Substitutions in an antibody Fv directed at Enterococcus SufBD

The target was the SufBD protein from Enterococcus: MEDLFELLTAKDTKEAMTAFKQLEVEASTAPIYADDLASFLPALNTSRSCGRGRTFKFFMINARWDSQKFIETHLEEILAVLDDSKAPVVRQCIPYLAHLAQAKPELVPTIKTKLANLDLSQYKESMRSLIERDSAKLLAEID

The starting Fv, numbered sequentially along each chain, was: VH: DVQLKQSGPGLVQPSQSLSITCTVSGFSLTSYHVHWVRQSPGKGLEWLGVIYSSGNTDYNAAFISRLTISKDNSKSQVFFKMNSLQANDTGIYYCGRENDDGGLDYWGQGTSVTVSS VL: DIQMTQTTSSLSASLGDRVTISCRASQDIWLLFNWYQQKPDGTVKLLIYYTDKLQSGVPSRFSGSGSGTDYSLTISNLEQEDIATYFCQQILDVPWTFGGGTKLEIK

Modelled complex:
Amino acid sequence: MEDLFELLTAKDTKEAMTAFKQLEVEASTAPIYADDLASFLPALNTSRSCGRGRTFKFFMINARWDSQKFIETHLEEILAVLDDSKAPVVRQCIPYLAHLAQAKPELVPTIKTKLANLDLSQYKESMRSLIERDSAKLLAEID
Amino acid sequence: DVQLKQSGPGLVQPSQSLSITCTVSGFSLTSYHVHWVRQSPGKGLEWLGVIYSSGNTDYNAAFISRLTISKDNSKSQVFFKMNSLQANDTGIYYCGRENDDGGLDYWGQGTSVTVSS
Amino acid sequence: DIQMTQTTSSLSASLGDRVTISCRASQDIWLLFNWYQQKPDGTVKLLIYYTDKLQSGVPSRFSGSGSGTDYSLTISNLEQEDIATYFCQQILDVPWTFGGGTKLEIK
Repeated sequence: MEDLFELLTAKDTKEAMTAFKQLEVEASTAPIYADDLASFLPALNTSRSCGRGRTFKFFMINARWDSQKFIETHLEEILAVLDDSKAPVVRQCIPYLAHLAQAKPELVPTIKTKLANLDLSQYKESMRSLIERDSAKLLAEID
Repeated sequence: DVQLKQSGPGLVQPSQSLSITCTVSGFSLTSYHVHWVRQSPGKGLEWLGVIYSSGNTDYNAAFISRLTISKDNSKSQVFFKMNSLQANDTGIYYCGRENDDGGLDYWGQGTSVTVSS
Repeated sequence: DIQMTQTTSSLSASLGDRVTISCRASQDIWLLFNWYQQKPDGTVKLLIYYTDKLQSGVPSRFSGSGSGTDYSLTISNLEQEDIATYFCQQILDVPWTFGGGTKLEIK
């Protein structure tokens, strides 16, 4: 519990990235920490932007195990990570919406609306164009 | 077949202008960004600027006063013009296509530019 | 401007060797990092984009890794056609900047 919270809020070190990739593989087959999602909601507001993004991804990879609809209950707060001031956070998070769409198909219209309403004017054009392409790839995947 | 073909002069006199045309095929300039990069013995690879699919541009601040990048979408051409060349502008000038993930996945053959004293 | 540093300018290795080329950014670049190969004839190809993603058509003996400010390219089982200069690049912010290059030679 504390170890996972520490991982979610840590710097993007090679060790943290490797540990998260391992968690991702494990979550594909088992409900890792799925019963304790509420304990990790505060990590969405951590001061480190990479931590906000990693926490978003954690909720996405556990969406298939969320039988109690925790994610639906807090959806607006979770999706707010996609409004992050750091373009790289948004870019890293958009592809993970595929997990949510697969786990909870009834949320696909909400996902599409969120992506359509992103305020990309806050980013430099070099990053804006990359976010647009990430969004287009995701939308094609979940159509 | 994605291709970028470059034309333009190889020998330029000091304080004159350099013009290079990058003619693209296999993709649309309304869908991809095109960048300009030069390679020189003293400075290696140096990014000069970009023209976005929208037609907007960004320039390296070191060149913004004398560099203009433009395009004609219907002719599939990107135009590079740099004024007031000096000897330290000698190098090889490349155009390159930005892929969907920010990589320059296809490059022109390069235009060798020598600024004689 | 974000500075990209490749401290090794030249590197010699034998066929079949595993070679690692390093690159350091002056600030965190959020994995927005590419590798390019320039052949002796001047031809430039994208090898790796977004730190570890292999460009289409690039052999699997090429791999990338890194995070924060420290990045690397690994070539396993070195082959004759790998004689080239390898450049790193950040794309977090304009101007995009490149490392100074690492020339790889086969002894």

All structures and outcomes described here were computational predictions, unverified by measurement.

The first candidate, VH Tyr52Leu/Asp100Tyr, was predicted to bind far more loosely than the starting design, which served as the template. VH Tyr52 had rested against target Glu125 and Ser126, and VH Asp100 had formed a salt bridge with target Arg133. The candidate could not be placed reliably, so its contacts were unknown. Losing the ring, the charge or both may have been responsible.

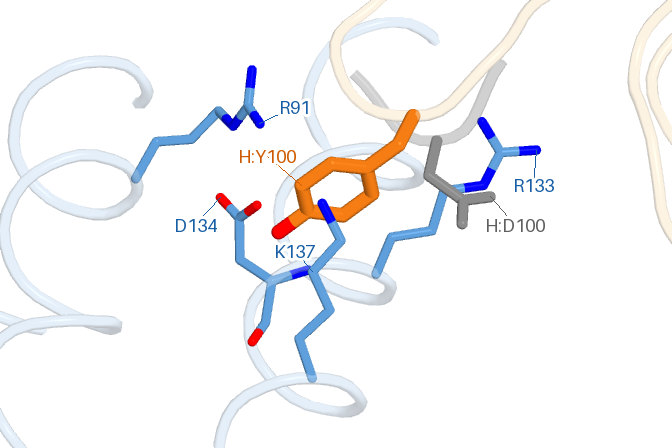
VH Asp100Tyr is overlaid on the template pose near target Arg91, Arg133, Asp134 and Lys137, with the old side chain gray, the new one orange and target residues blue. Each close-up shows one of several predicted models, with close polar atoms joined by dashes; the discussion ignores those that don't recur across predictions.

For VH Asn56Lys/Asp100His, computed binding showed a large loss relative to the template. The substitutions removed an amide that hydrogen-bonded to target Glu125 and, again, the acid paired with target Arg133. Although lysine might in principle complement a glutamate, no dependable binding arrangement emerged.

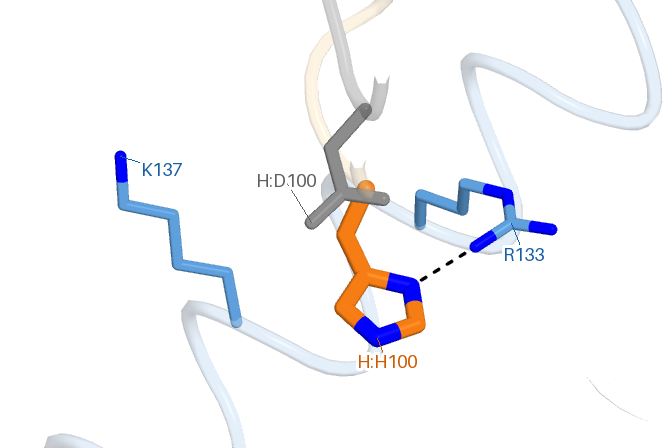
VH Asp100His is shown with target Arg133 and Lys137.

With VH Tyr32Asn/Ser54Arg in place, the binder was predicted to outperform the template. VH Ser54 had hydrogen-bonded to target Glu125, whereas the longer, positively charged arginine formed salt bridges with both Glu125 and Glu132 of the target. VH residue 32 only grazed target Arg133 before and after. Charge pairing was the more visible explanation, although neither substitution was tested alone. This candidate became the template.

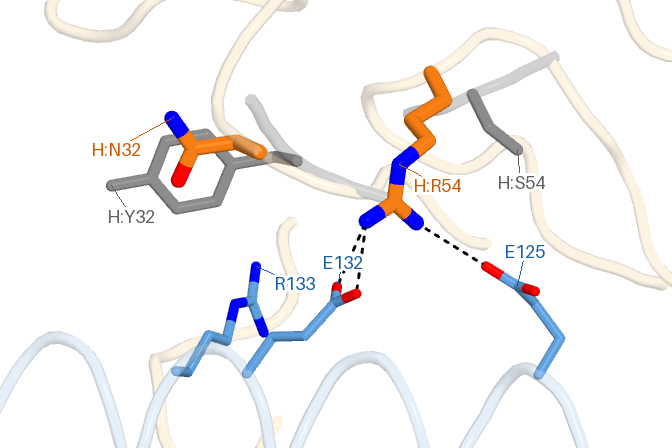
VH Tyr32Asn/Ser54Arg is shown with target Glu125, Glu132 and Arg133.

The modelled affinity of VH Asn99Gly/Asp100Glu appeared much lower than the template's. Glycine kept the backbone hydrogen bond to target Arg133. VH Asp100 had only marginal contacts in this template, and the glutamate gained a salt bridge to target Lys137, but VH Asp101 lost its own bridge to that lysine. The longer acid may have displaced its neighbour, while glycine may have made CDR-H3 too flexible.

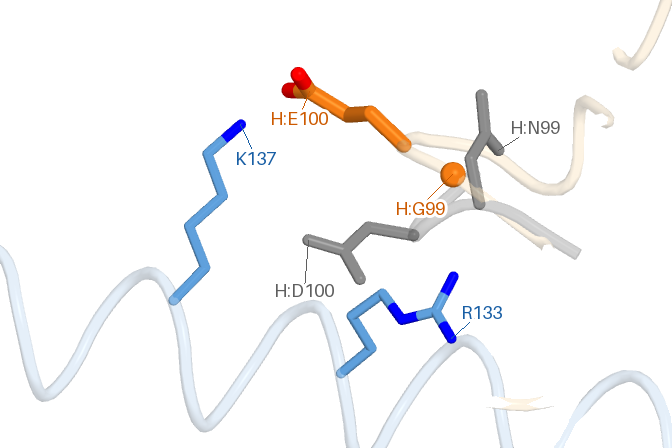
VH Asn99Gly/Asp100Glu is shown with target Arg133 and Lys137.

VH Tyr52Phe/Glu98Gln was expected to bind far more loosely than the template. Both substitutions were chemically modest: one removed the hydroxyl from the ring lying against target Glu125 and Ser126, and the other neutralized an acid bridged to target Arg133. The resulting complex was too uncertain to interpret, but the outcome suggested that at least one of these groups mattered.

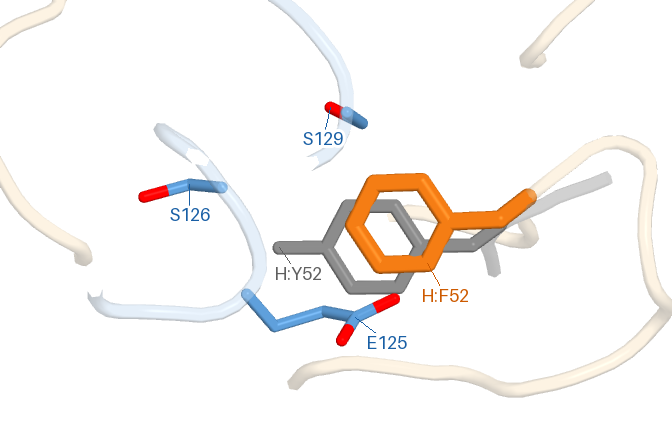
VH Tyr52Phe is shown with target Glu125, Ser126 and Ser129.

For VH His33Asn/VL Leu32Glu, computed binding showed a large gain over the template. VL Leu32 had lain against target Pro88 and Met127; the glutamate kept the methionine contact and added a salt bridge to target Arg91. The smaller VH Asn33 preserved the hydrogen bond to target Ser129 while giving up the histidine's packing against target Ser129 and Arg133. Meanwhile, VH Tyr52 gained contact with target Ser129 and a hydrogen bond to the backbone of target Ser126, and VH Asn56 settled against target Glu125. The new charge pair and a closer fit of CDR-H2 may both have contributed. Both substitutions were carried forward in the new template.

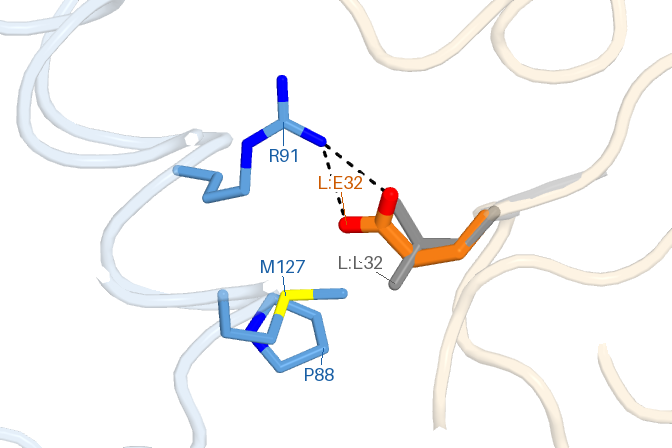
VL Leu32Glu is shown with target Pro88, Arg91 and Met127.

With VH Asn33His/Asp100Glu in place, the binder was predicted to underperform the template. The restored histidine kept the hydrogen bond to target Ser129 and again pressed against it, while VH Tyr52 lost both its recently gained contacts and VH Asn56 lost its hydrogen bond to target Glu125. The bulkier histidine may therefore have crowded CDR-H2. However, VH Glu100 also only brushed target Lys137, where the aspartate had packed, so either substitution could have contributed.

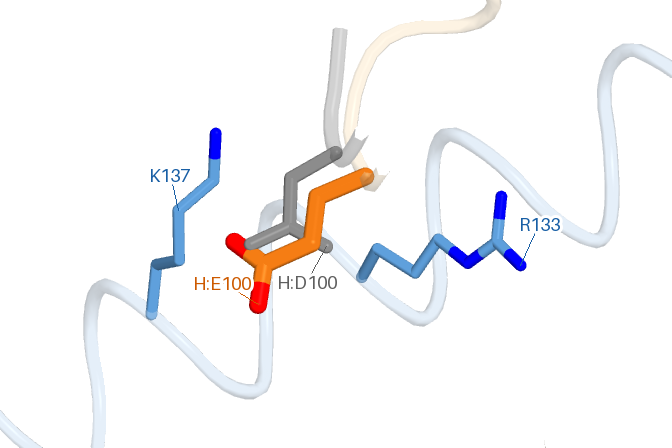
VH Asp100Glu is shown with target Arg133 and Lys137.

The modelled affinity of VH Asn56Arg/VL Trp30Arg fell far below that of the template. VL Trp30 had covered target Ser49, Cys50, Lys86, Pro88 and Val89, and VH Asn56 had hydrogen-bonded to target Glu125. Neither arginine could be positioned with confidence. A flexible cation was plausibly a poor replacement for a broad ring on that partly nonpolar patch, though the lost amide may also have mattered.

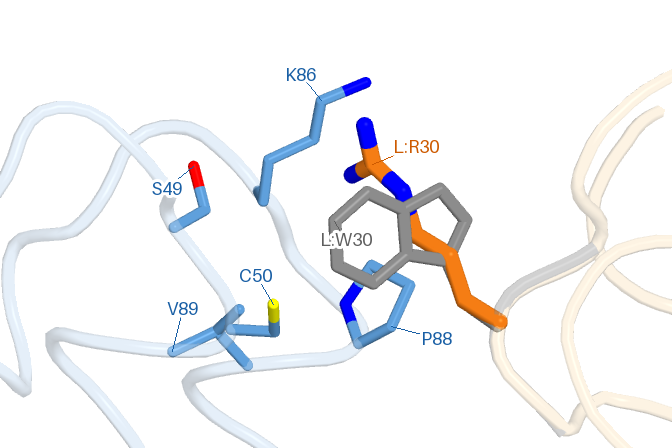
VL Trp30Arg is overlaid on the template pose near target Ser49, Cys50, Lys86, Pro88 and Val89.

VH Asn56His/Glu98Trp was predicted to bind much more weakly than the template. Rings replaced both the small amide bonded to target Glu125 and the acid paired with target Arg133. Added bulk and a lost salt bridge were reasonable explanations, but there was no trustworthy structure against which to check them.

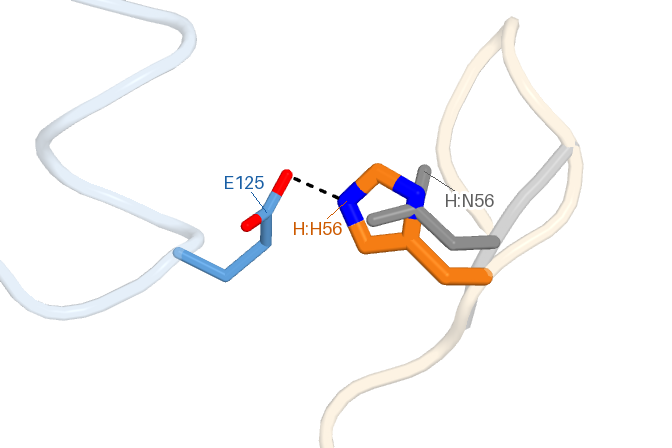
VH Asn56His is shown with target Glu125.

For VH Arg54Ser/VL Phe33Leu, the computed result was a loss of binding relative to the template. In this template, VH Arg54 bridged to target Glu125 while lying near the like-charged target Arg128. Serine offered only a hydrogen bond to the glutamate, and VH Tyr52 lost its packing against target Ser129. VL residue 33 made no persistent target contact in either form, so any effect there was presumably indirect.

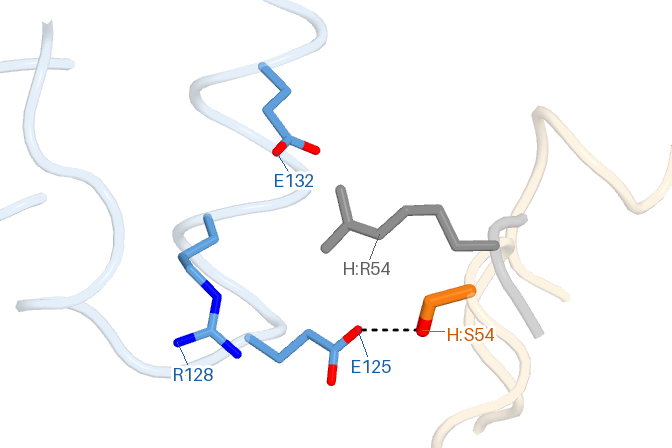
VH Arg54Ser is shown with target Glu125, Arg128 and Glu132.

Carrying VH Arg54Ser/Asn99Ser, the binder was expected to underperform the template. The salt bridge to target Glu125 again became a hydrogen bond, while VH Ser99 retained the backbone bond to target Arg133. VH Asp100 exchanged its contact with target Lys137 for a bridge to target Arg133, and VH Asp101 gained a backbone hydrogen bond to target Arg91. These additions apparently did not offset the losses.

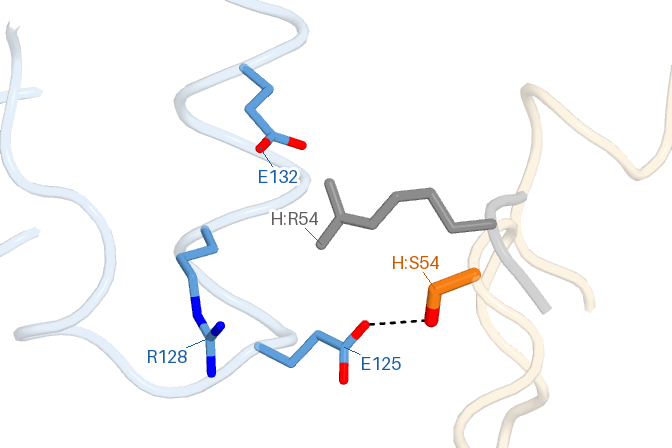
VH Arg54Ser is drawn beside target Glu125, Arg128 and Glu132.

The predicted affinity of VH Arg54Ser/VL Leu31Gly was lower than the template's. Serine again formed only a hydrogen bond with target Glu125, and glycine gave up the leucine's nonpolar contact with target Met17. Also lost were the salt bridge from VL Asp52 to target Lys21 and the hydrogen bond from VL Ser67 to the backbone of target Asp12. That VH Arg54Ser fared worse with each different partner suggested that the arginine was useful despite the nearby positive charge.

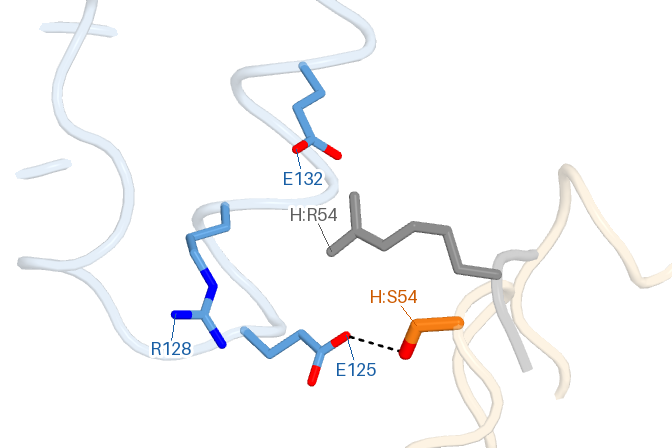
Target Glu125, Arg128 and Glu132 are shown around VH Arg54Ser.

VH Arg54Tyr/VL Val94Leu was modelled as a far looser binder than the template. Tyrosine lay against target Glu125 and hydrogen-bonded to it, but could not supply the salt bridge. VL Leu94 made fuller contact with target Ser126 than valine had, while VH Asp100 lost its packing against target Lys137. Extra packing seemingly did not replace charge pairing, although the contacts left the size of the loss unexplained.

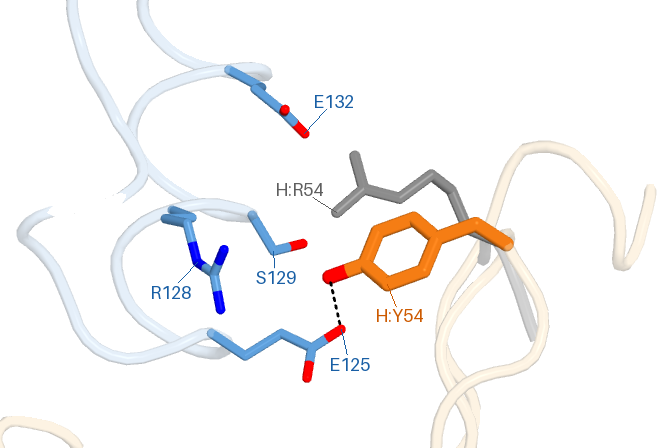
VH Arg54Tyr is shown with target Glu125, Arg128, Ser129 and Glu132.

For VH Asn99Arg/Gly102Thr, computed binding showed a large loss against the template. VH Asn99 had made a backbone hydrogen bond to target Arg133, and VH Gly102 had just reached target Leu130. The candidate's placement was unresolved. Arginine may have been repelled by this basic stretch of the target, or branched threonine may not have fitted where glycine had.

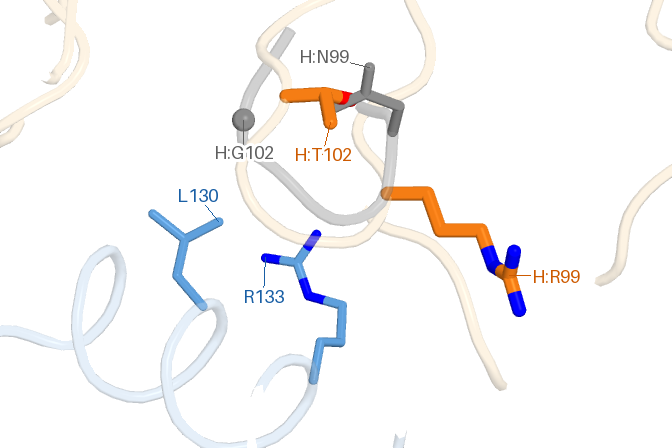
VH Asn99Arg/Gly102Thr is overlaid on the template pose near target Leu130 and Arg133.

The best design overall combined VH Tyr32Asn/His33Asn/Ser54Arg with VL Leu32Glu and was predicted to bind far better than the starting Fv. Its sequence was: VH: DVQLKQSGPGLVQPSQSLSITCTVSGFSLTSNNVHWVRQSPGKGLEWLGVIYSRGNTDYNAAFISRLTISKDNSKSQVFFKMNSLQANDTGIYYCGRENDDGGLDYWGQGTSVTVSS VL: DIQMTQTTSSLSASLGDRVTISCRASQDIWLEFNWYQQKPDGTVKLLIYYTDKLQSGVPSRFSGSGSGTDYSLTISNLEQEDIATYFCQQILDVPWTFGGGTKLEIK

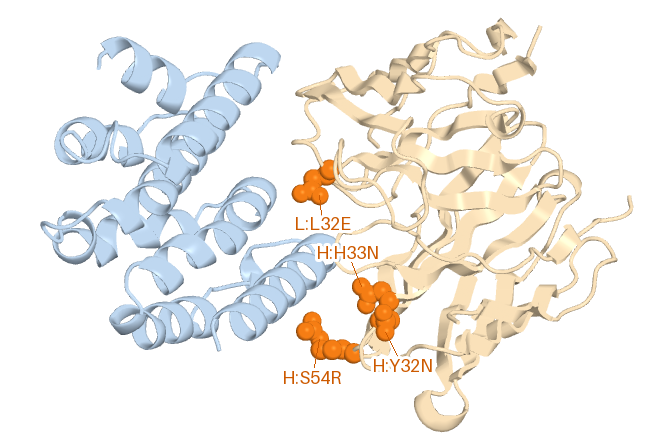
The final complex is shown with the target pale blue, the binder pale orange and the side chains that differ from the start as orange spheres.

Taken together, the predictions favored charges matched to each part of the target. Its basic residues were met by acids: VL Glu32 at Arg91, VH Asp101 at Arg91 and Lys137, VH Glu98 at Arg133, VL Asp52 at Lys21 and VL Asp93 at Lys124. Target Glu125 was best served by VH Arg54 together with the small amide of VH Asn56. A compact hydrogen-bonding residue, VH Asn33, appeared to leave room for VH Tyr52 against target Ser126 and Ser129. Nonpolar contact came from the broad ring of VL Trp30 over target Pro88 and Val89, supported by VL Leu92 on the same proline and VL Leu31 on target Met17.

The predictions disfavored candidates that replaced VH Tyr52, Arg54 or Glu98, enlarged VH Asn56, or removed the nonpolar side chains of VL Trp30 or Leu31. Every candidate altering VH Asn99, Asp100 or Gly102 also fared worse, even when a new salt bridge appeared. Because substitutions came in pairs, these preferences remained inferences at any single position, but they supported weighing each new contact against what its neighbours lost.